# Reading a Nanobody Interface, One Edit at a Time

Our target is a YcgL domain-containing protein from Idiomarinaceae.

Target sequence: MLVRILRSPKKADTYLYLPLKAEIDELPEVLQGLFTPEQLVTKLSITPERQLARISGVKLLEHLNTEGYYLQVPPPVVSLLRTPE

Starting nanobody: EVQLVESGGGLVQPGGSLRLSCTASGMISKIVAMGWYRQAPGNQRELAATIVLGGLEVYADSVKGRFTISRDKNTVYLQMNSLKPEDTAVYYCHLVELTARLKFENYWGQGTQVTVSS

Here is the predicted structure of the unmutated complex.
């Protein structure tokens, strides 16, 4: 599957994977807002065997085929800094 | 049919706090985004805070550091601290569903009034 990867101009380390011919205007408005203006990182051919830094090709293709996109976010700041009450 | 029930609005003094909640009910396939928009009189409805599938929290610049969004299953909460008069608005719960037909559907609550006044 041919895929394009967008970088968010509004959220650091936030990327959107789309089928090459898909348009962001078909996505929920909050995602459109995060990726407008569009900043293309690259285009890739994704196969199940392809290994990406944070997701397998199999799982990425599952997202693209079921949801129409994959949103890659920075790892969350976990509650390790949370004080007990 | 998805229904959204909001609660937690009211009148509060500047510097005060409120906690909004919204529970989604009905047949829901997959929640892609759930959160809050707000509309002050004479203004357009604007995003306050939302959680997107994958755990990304998105806040308007005007509320960062003061509002905290969280979600537990079909319920979303908005903790609003250090409230200012400019936070006065009707707050609408918003949900985006990915349906079984692979379409995005938007649902809105009826709105809850938040008034920040001395």
């Amino acid at each position: 599957m041919l895929v394009r990867i967008l970088r968010s101009p509004k959220k650091a380390d936030t990327y959107l994977y789309l089928p090459l011919k898909a348009e962001i205007d078909e996505l929920p408005e909050v995602l459109q807002g995060l990726f407008t203006p569009e900043q293309l990182v690259t285009k890739l051919s994704i196969t199940p065997e392809r290994q990406l830094a944070r997701i397998s090709g199999v799982k990425l293709l599952e997202h693209l085929n079921t949801e129409g996109y994959y949103l890659q976010v920075p790892p969350p700041v976990v509650s390790l800094l949370r004080t007990p009450e | 049919e998805v229904q959204l029930v909001e609660s937690g609005g009211g009148l509060v003094q500047p510097g005060g706090s409120l906690r909004l909640s919204c529970t989604a009910s009905g047949m829901i396939s997959k929640i892609v985004a759930m959160g809050w928009y707000r509309q002050a009189p004479g203004n357009q409805r604007e995003l306050a805070a939302t959680i997107v599938l994958g755990g990304l929290e998105v806040y308007a610049d005007s509320v960062k550091g003061r509002f905290t969004i969280s979600r537990d299953k079909n319920t979303v909460y908005l903790q609003m601290n250090s409230l200012k008069p400019e936070d006065t608005a009707v707050y609408y719960c918003h949900l985006v569903e990915l349906t079984a037909r692979l379409k995005f559907e938007n649902y809105w609550g009826q709105g809850t009034q938040v008034t920040v006044s001395s």

Every structure and every effect on binding described here comes from a prediction model; none has been measured in a laboratory. Numbers simply count along each chain.

## CDR3 at positions 96 and 104

The first mutant carries two edits in the binder's CDR3, V96L and F104I. We can't say what the old residues touch, because the model gives no trustworthy pose for the starting design. For the V96L/F104I mutant, the predicted strength of binding shrinks, so the start remains the running best. The new pose is equally uncertain, and no contact explains the result. We can only note that isoleucine removes an aromatic ring at 104, while V96L merely lengthens a greasy side chain.

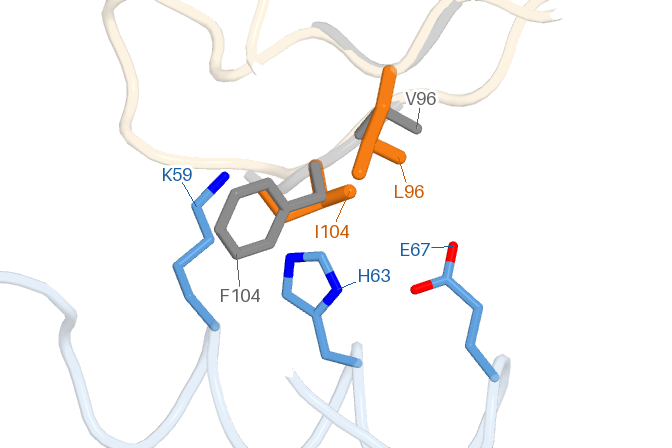
V96L and F104I, with the old binder laid onto the new pose: old side chains in gray, new ones in orange, and target residues K59, H63 and E67 in blue. Each close-up shows one of several predicted models, with close polar atoms joined by dashes; the text counts only contacts that most of the models share.

## CDR2 at position 53, with CDR1 beside it

Now a single edit in CDR2, L53R, made on the start. Again, the old leucine has no reliable contacts to report. Predicted change in binding for L53R: an increase, and R53 is carried forward. This time the pose is readable, and the binder's R53 forms a salt bridge with the target's E67. The likely reason is charge: a positive side chain meets a negative one, which leucine cannot do.

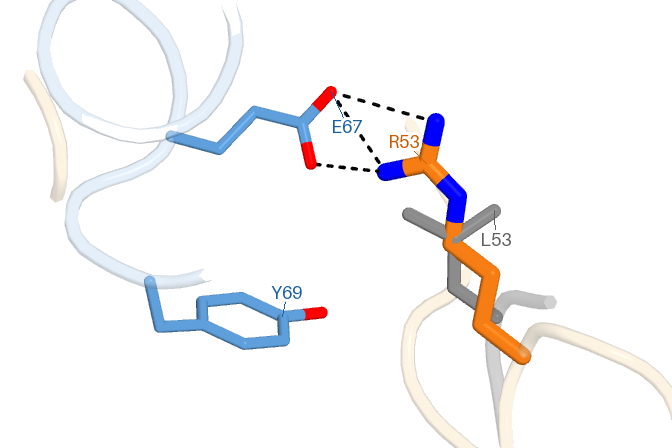
Close-up of L53R, with target residues E67 and Y69.

The next mutant pairs V32W in CDR1 with R53Y. In the running best, V32 just grazes the target's P28, L31 and Y69, while R53 holds its salt bridge to E67. The predicted outcome of V32W/R53Y for engagement of the target is a heavy loss, so V32 and R53 stay. The model no longer settles on a dependable pose, so there are no new contacts to read. Tyrosine cannot replace arginine's charge, and tryptophan is far bulkier than valine, but this pair doesn't tell us which edit matters more.

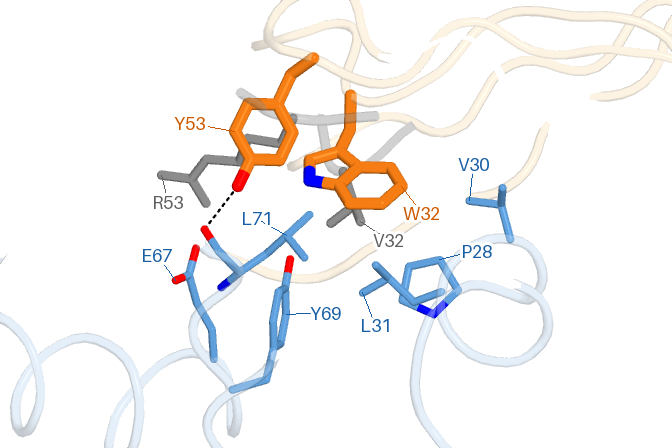
Close-up of V32W and R53Y, with target residues P28, V30, L31, E67, Y69 and L71.

## The greasy contacts of L56 and F104

Here the edits are L56F in CDR2 and L102M in CDR3. The binder's L56 sits against the target's K11, L34 and V73, and L102 rests on T66. The L56F/L102M mutant is thought to leave this binder less able to bind the target, and the running best is unchanged. Yet F56 keeps all three of its neighbors and adds T14 and L71, while M102 still rests on T66. The contacts don't explain the predicted drop.

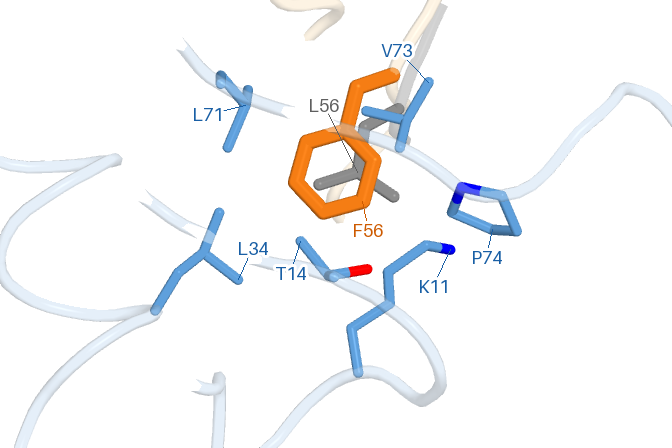
Close-up of L56F, with target residues K11, T14, L34, L71, V73 and P74.

Next comes F104L, alone. The old phenylalanine, in CDR3, lies against the target's L27, P28 and Y69. For the F104L mutant, the predicted strength of binding shrinks sharply, and F104 stays. The pose becomes unreliable, so the new contacts are unknown. Because this is a single edit, though, the predicted loss belongs to it. Leucine is greasy too, but it lacks the aromatic ring, and that is probably what is missed.

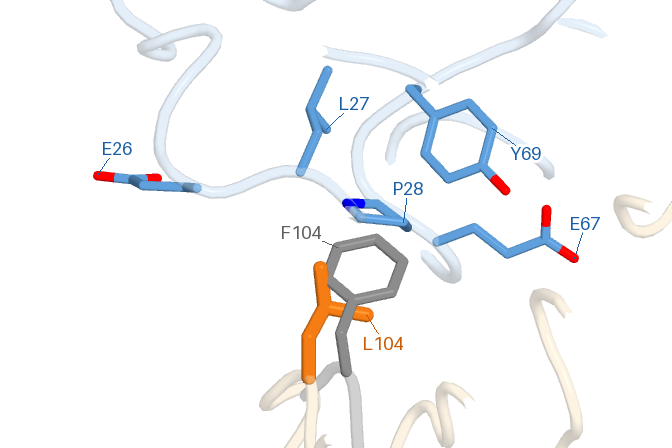
Close-up of F104L, with target residues E26, L27, P28, E67 and Y69.

## Neighbors across CDR1, CDR2 and CDR3

This mutant changes two adjacent CDR2 residues, R53Y and G54D. R53 has the salt bridge to E67; G54 makes only slight contact with the target's V73. Predicted change in binding for R53Y/G54D: a decrease, so neither edit is kept. Y53 now merely brushes L71, and D54 brushes L71 and V73. A strong polar contact has given way to a faint greasy one, a plausible cost, though G54D may contribute.

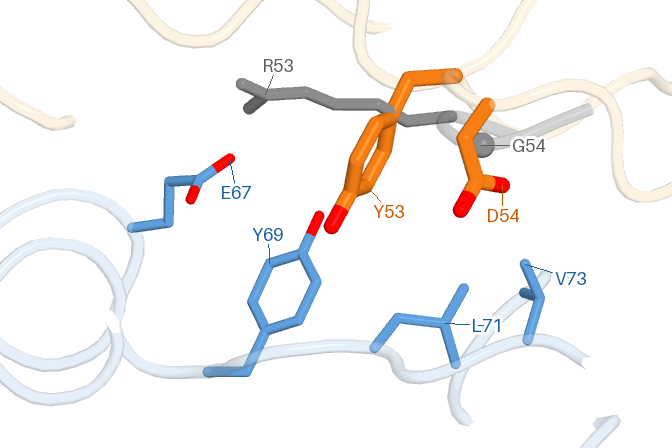
Close-up of R53Y and G54D, with target residues E67, Y69, L71 and V73.

Now A33G in CDR1 with L56A in CDR2. A33 lightly meets the target's V30, and L56 covers K11, L34 and V73. The predicted outcome of A33G/L56A for engagement of the target is a severe loss, and the running best holds. No dependable pose remains. Both edits cut away greasy surface, L56A much more of it, which may be why, but the two are not separated.

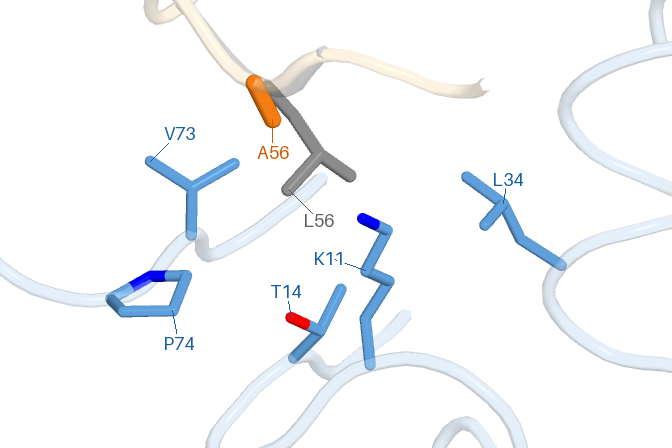
Close-up of L56A, laid onto the earlier design's pose, with target residues K11, T14, L34, V73 and P74.

Next, R53P with F104W. The first replaces the residue paired with E67; the second replaces the ring resting on L27, P28 and Y69. The R53P/F104W mutant is thought to leave this binder far less able to bind the target, so R53 and F104 remain. Once more, the pose can't be trusted. Proline offers no polar side chain to E67, which probably hurts; whether tryptophan's extra bulk also does is left open.

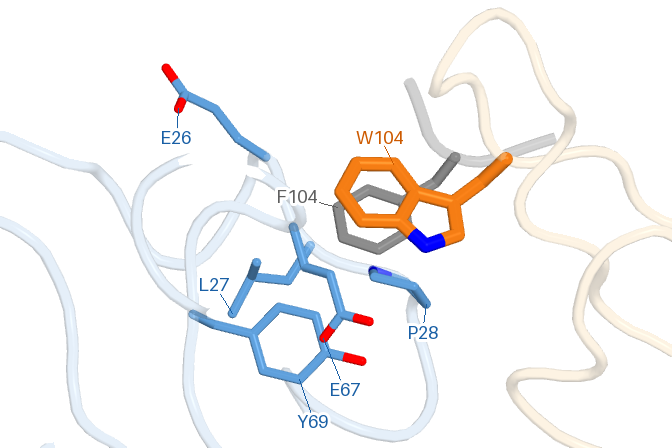
Close-up of F104W, with target residues E26, L27, P28, E67 and Y69.

Back to CDR2, with V52M and L56F. V52 touches the target's V30, and L56 has its usual partners, K11, L34 and V73. For the V52M/L56F mutant, the predicted strength of binding persists, and the running best is left as it is. M52 keeps V30 and adds L31; F56 keeps its partners and adds L71. Elsewhere, the binder's Y37 reaches E29, but the backbone of E57 loses its hydrogen bond to K11. Gains and losses may cancel. Notice that L56F looks harmless here, unlike in its pairing with L102M.

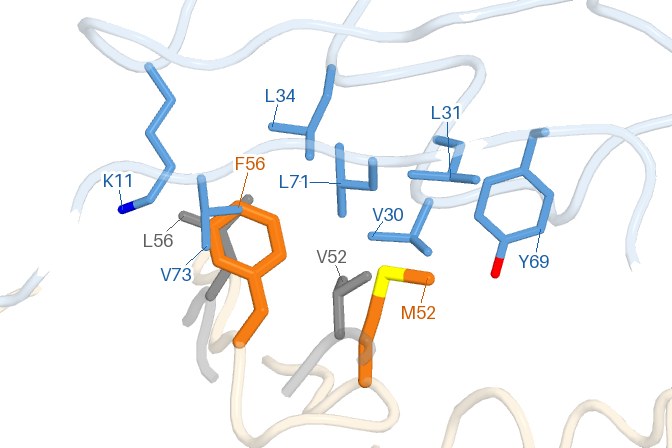
Close-up of V52M and L56F, with target residues K11, V30, L31, L34, Y69, L71 and V73.

## Positions 30 and 100, facing T66 and E67

The edits are K30N in CDR1 and A100G in CDR3. K30 forms a salt bridge with the target's E67, and A100 has no lasting contact. Predicted change in binding for K30N/A100G: a large increase, and both edits are carried forward. N30 now hydrogen-bonds to E67, and G100 skims T66 and E67. R53 gains a hydrogen bond to Y69, while R101's side chain bonds to the backbone of L64 and rests on T66, where L102 lets go. Asparagine is uncharged but still polar, so it can still serve E67. The share owed to each edit is unknown.

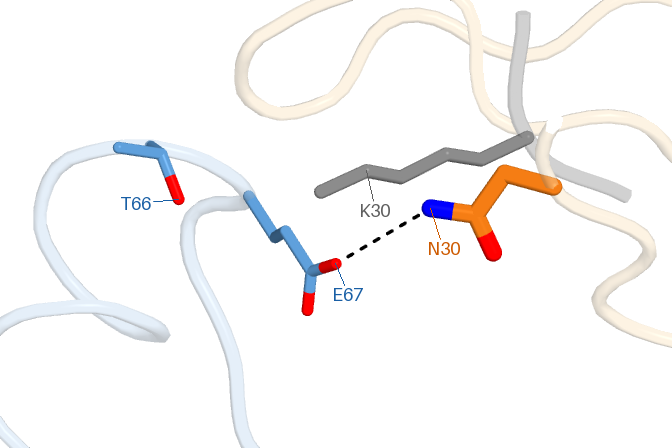
Close-up of K30N, with target residues T66 and E67.

On this new running best, we try L56Y and F104H. L56 now lies on K11 and V73, and F104 on L27, P28 and Y69. The predicted outcome of L56Y/F104H for engagement of the target is a steep loss, so both old residues stay. Y56 shifts to K10 and L34. H104 keeps P28 and Y69, even hydrogen-bonding to Y69, but leaves L27. Hydrogen bonds from Y37 to E29, R53 to Y69 and the E57 backbone to K11 all vanish. More polar side chains probably suit these greasy spots poorly.

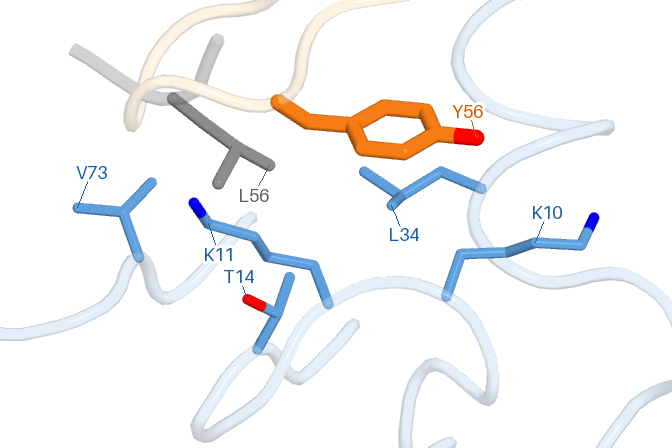
Close-up of L56Y, with target residues K10, K11, T14, L34 and V73.

Two glycines change next: G54F in CDR2 and G100Q in CDR3. G54 skims V73, and G100 skims T66 and E67. The G54F/G100Q mutant is thought to leave this binder much less able to bind the target, and both glycines are retained. F54 does gain a fuller contact with V73, and L102 gains T66 and E67. But Q100 finds no steady partner, R53 loses its bond to Y69, and R101 loses both L64 and T66. The added bulk may be pushing neighbors out of place.

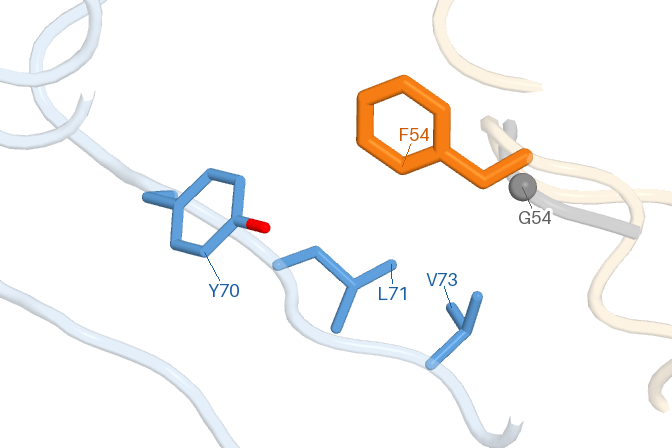
Close-up of G54F, with target residues Y70, L71 and V73.

## Positions 33 and 98, near V30 and E67

Now A33L in CDR1 and L98N in CDR3. A33 lightly meets V30, and L98 lies against E67. For the A33L/L98N mutant, the predicted strength of binding grows, and both edits are carried forward. L33 makes a fuller contact with V30. N98 stays against E67 and adds a side-chain hydrogen bond to its backbone. There is a price: Y37 loses its bond to E29, and V52 and V58 leave V30. Greasy meeting greasy and polar meeting polar probably outweigh that, though the edits aren't separated.

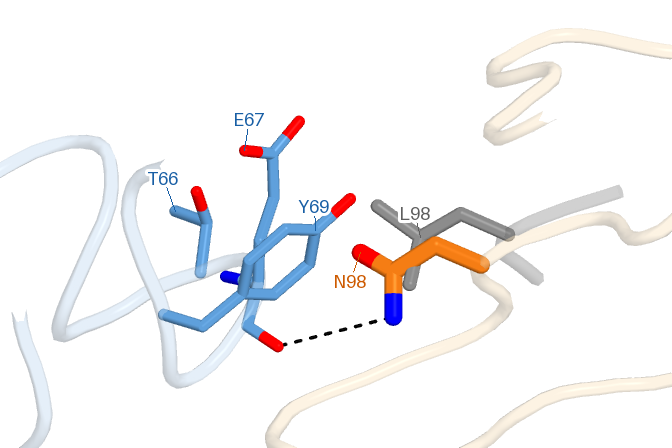
Close-up of L98N, with target residues T66, E67 and Y69.

The next pair is G54L and F104L. G54 still only skims V73, and F104 still covers L27, P28 and Y69. Predicted change in binding for G54L/F104L: a large decrease, so neither is kept. L54 settles on V73, and L33, L47 and L56 pick up P28, V30 and L34 respectively. But L104 loses Y69, and N98 loses its packing against E67. The missing ring at 104 is again the likely culprit, in line with F104L alone, though G54L may add to it.

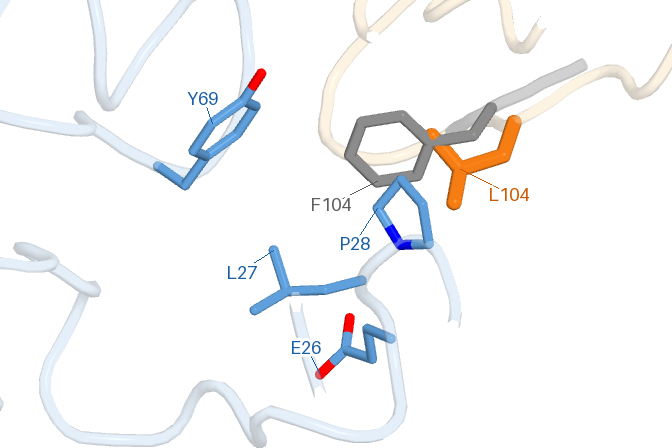
Close-up of F104L, with target residues E26, L27, P28 and Y69.

## Positions 53, 57 and 101

A single edit now, R53Q, replaces the arginine in the salt bridge with E67. The predicted outcome of R53Q for engagement of the target is no change, and R53 stays in the running best. Q53 hydrogen-bonds to Y69 and lies against Y69 and L71. Glutamine has no charge, but it is polar, and these new contacts may make up for the lost salt bridge.

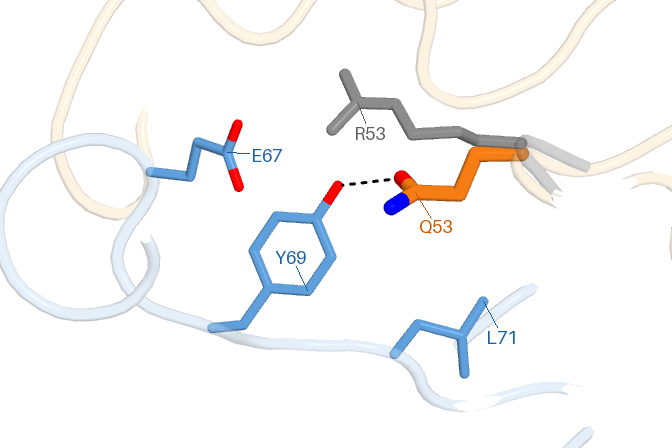
Close-up of R53Q, with target residues E67, Y69 and L71.

Then E57Y in CDR2 with R101L in CDR3. E57's backbone hydrogen-bonds to K11, and R101 now meets T66 backbone to backbone. The E57Y/R101L mutant is thought to leave this binder just as able to bind the target, so the running best is unchanged. Y57 keeps the bond to K11, as a backbone contact can survive a new side chain. L101 trades its bond for packing against N65 and T66.

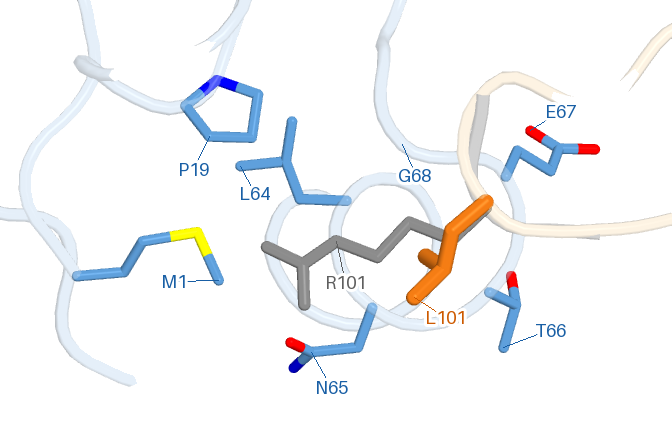
Close-up of R101L, with target residues M1, P19, L64, N65, T66, E67 and G68.

Finally R101K, alone, at the residue bonded through its backbone to T66. For the R101K mutant, the predicted strength of binding persists, and R101 is kept. K101 makes the same backbone bond, which probably explains the tie: the side chain keeps its positive charge, and the contact doesn't depend on it.

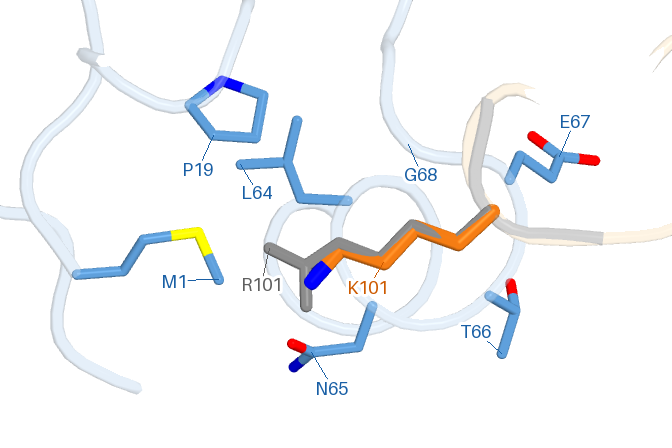
Close-up of R101K, with target residues M1, P19, L64, N65, T66, E67 and G68.

The overall best is therefore the A33L/L98N mutant, which also carries L53R, K30N and A100G. It is predicted to bind far better than the start.

Final design: EVQLVESGGGLVQPGGSLRLSCTASGMISNIVLMGWYRQAPGNQRELAATIVRGGLEVYADSVKGRFTISRDKNTVYLQMNSLKPEDTAVYYCHLVENTGRLKFENYWGQGTQVTVSS

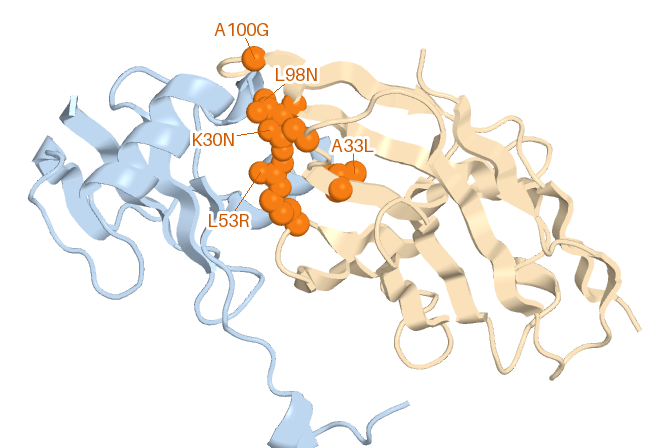
The whole final complex, with the target pale blue, the binder pale orange, and the side chains that differ from the start as orange spheres.

## What this target wants from a binder

The predictions favor polar side chains around the target's E67: asparagine at 30 and 98, and arginine at 53. Glutamine at 53 looks equally good, so charge there seems helpful but not essential. Tyrosine and proline at 53 appear only in losing pairs.

They favor phenylalanine at 104, against L27, P28 and Y69. Leucine fails there on its own; isoleucine, tryptophan and histidine fail only in company, so their verdicts are less certain.

They favor greasy side chains at 33, against V30, and at 56, against K11 and V73. At 56, leucine is the safe choice: phenylalanine gives mixed results, while alanine and tyrosine sit in pairs that lose heavily.

Glycine looks best left alone at 54, and probably at 100, though every larger replacement came with a second edit. Positions 57 and 101 appear forgiving, since their contacts run largely through the backbone. What to avoid, then, is losing the ring at 104, trimming the greasy contacts, or crowding the glycines.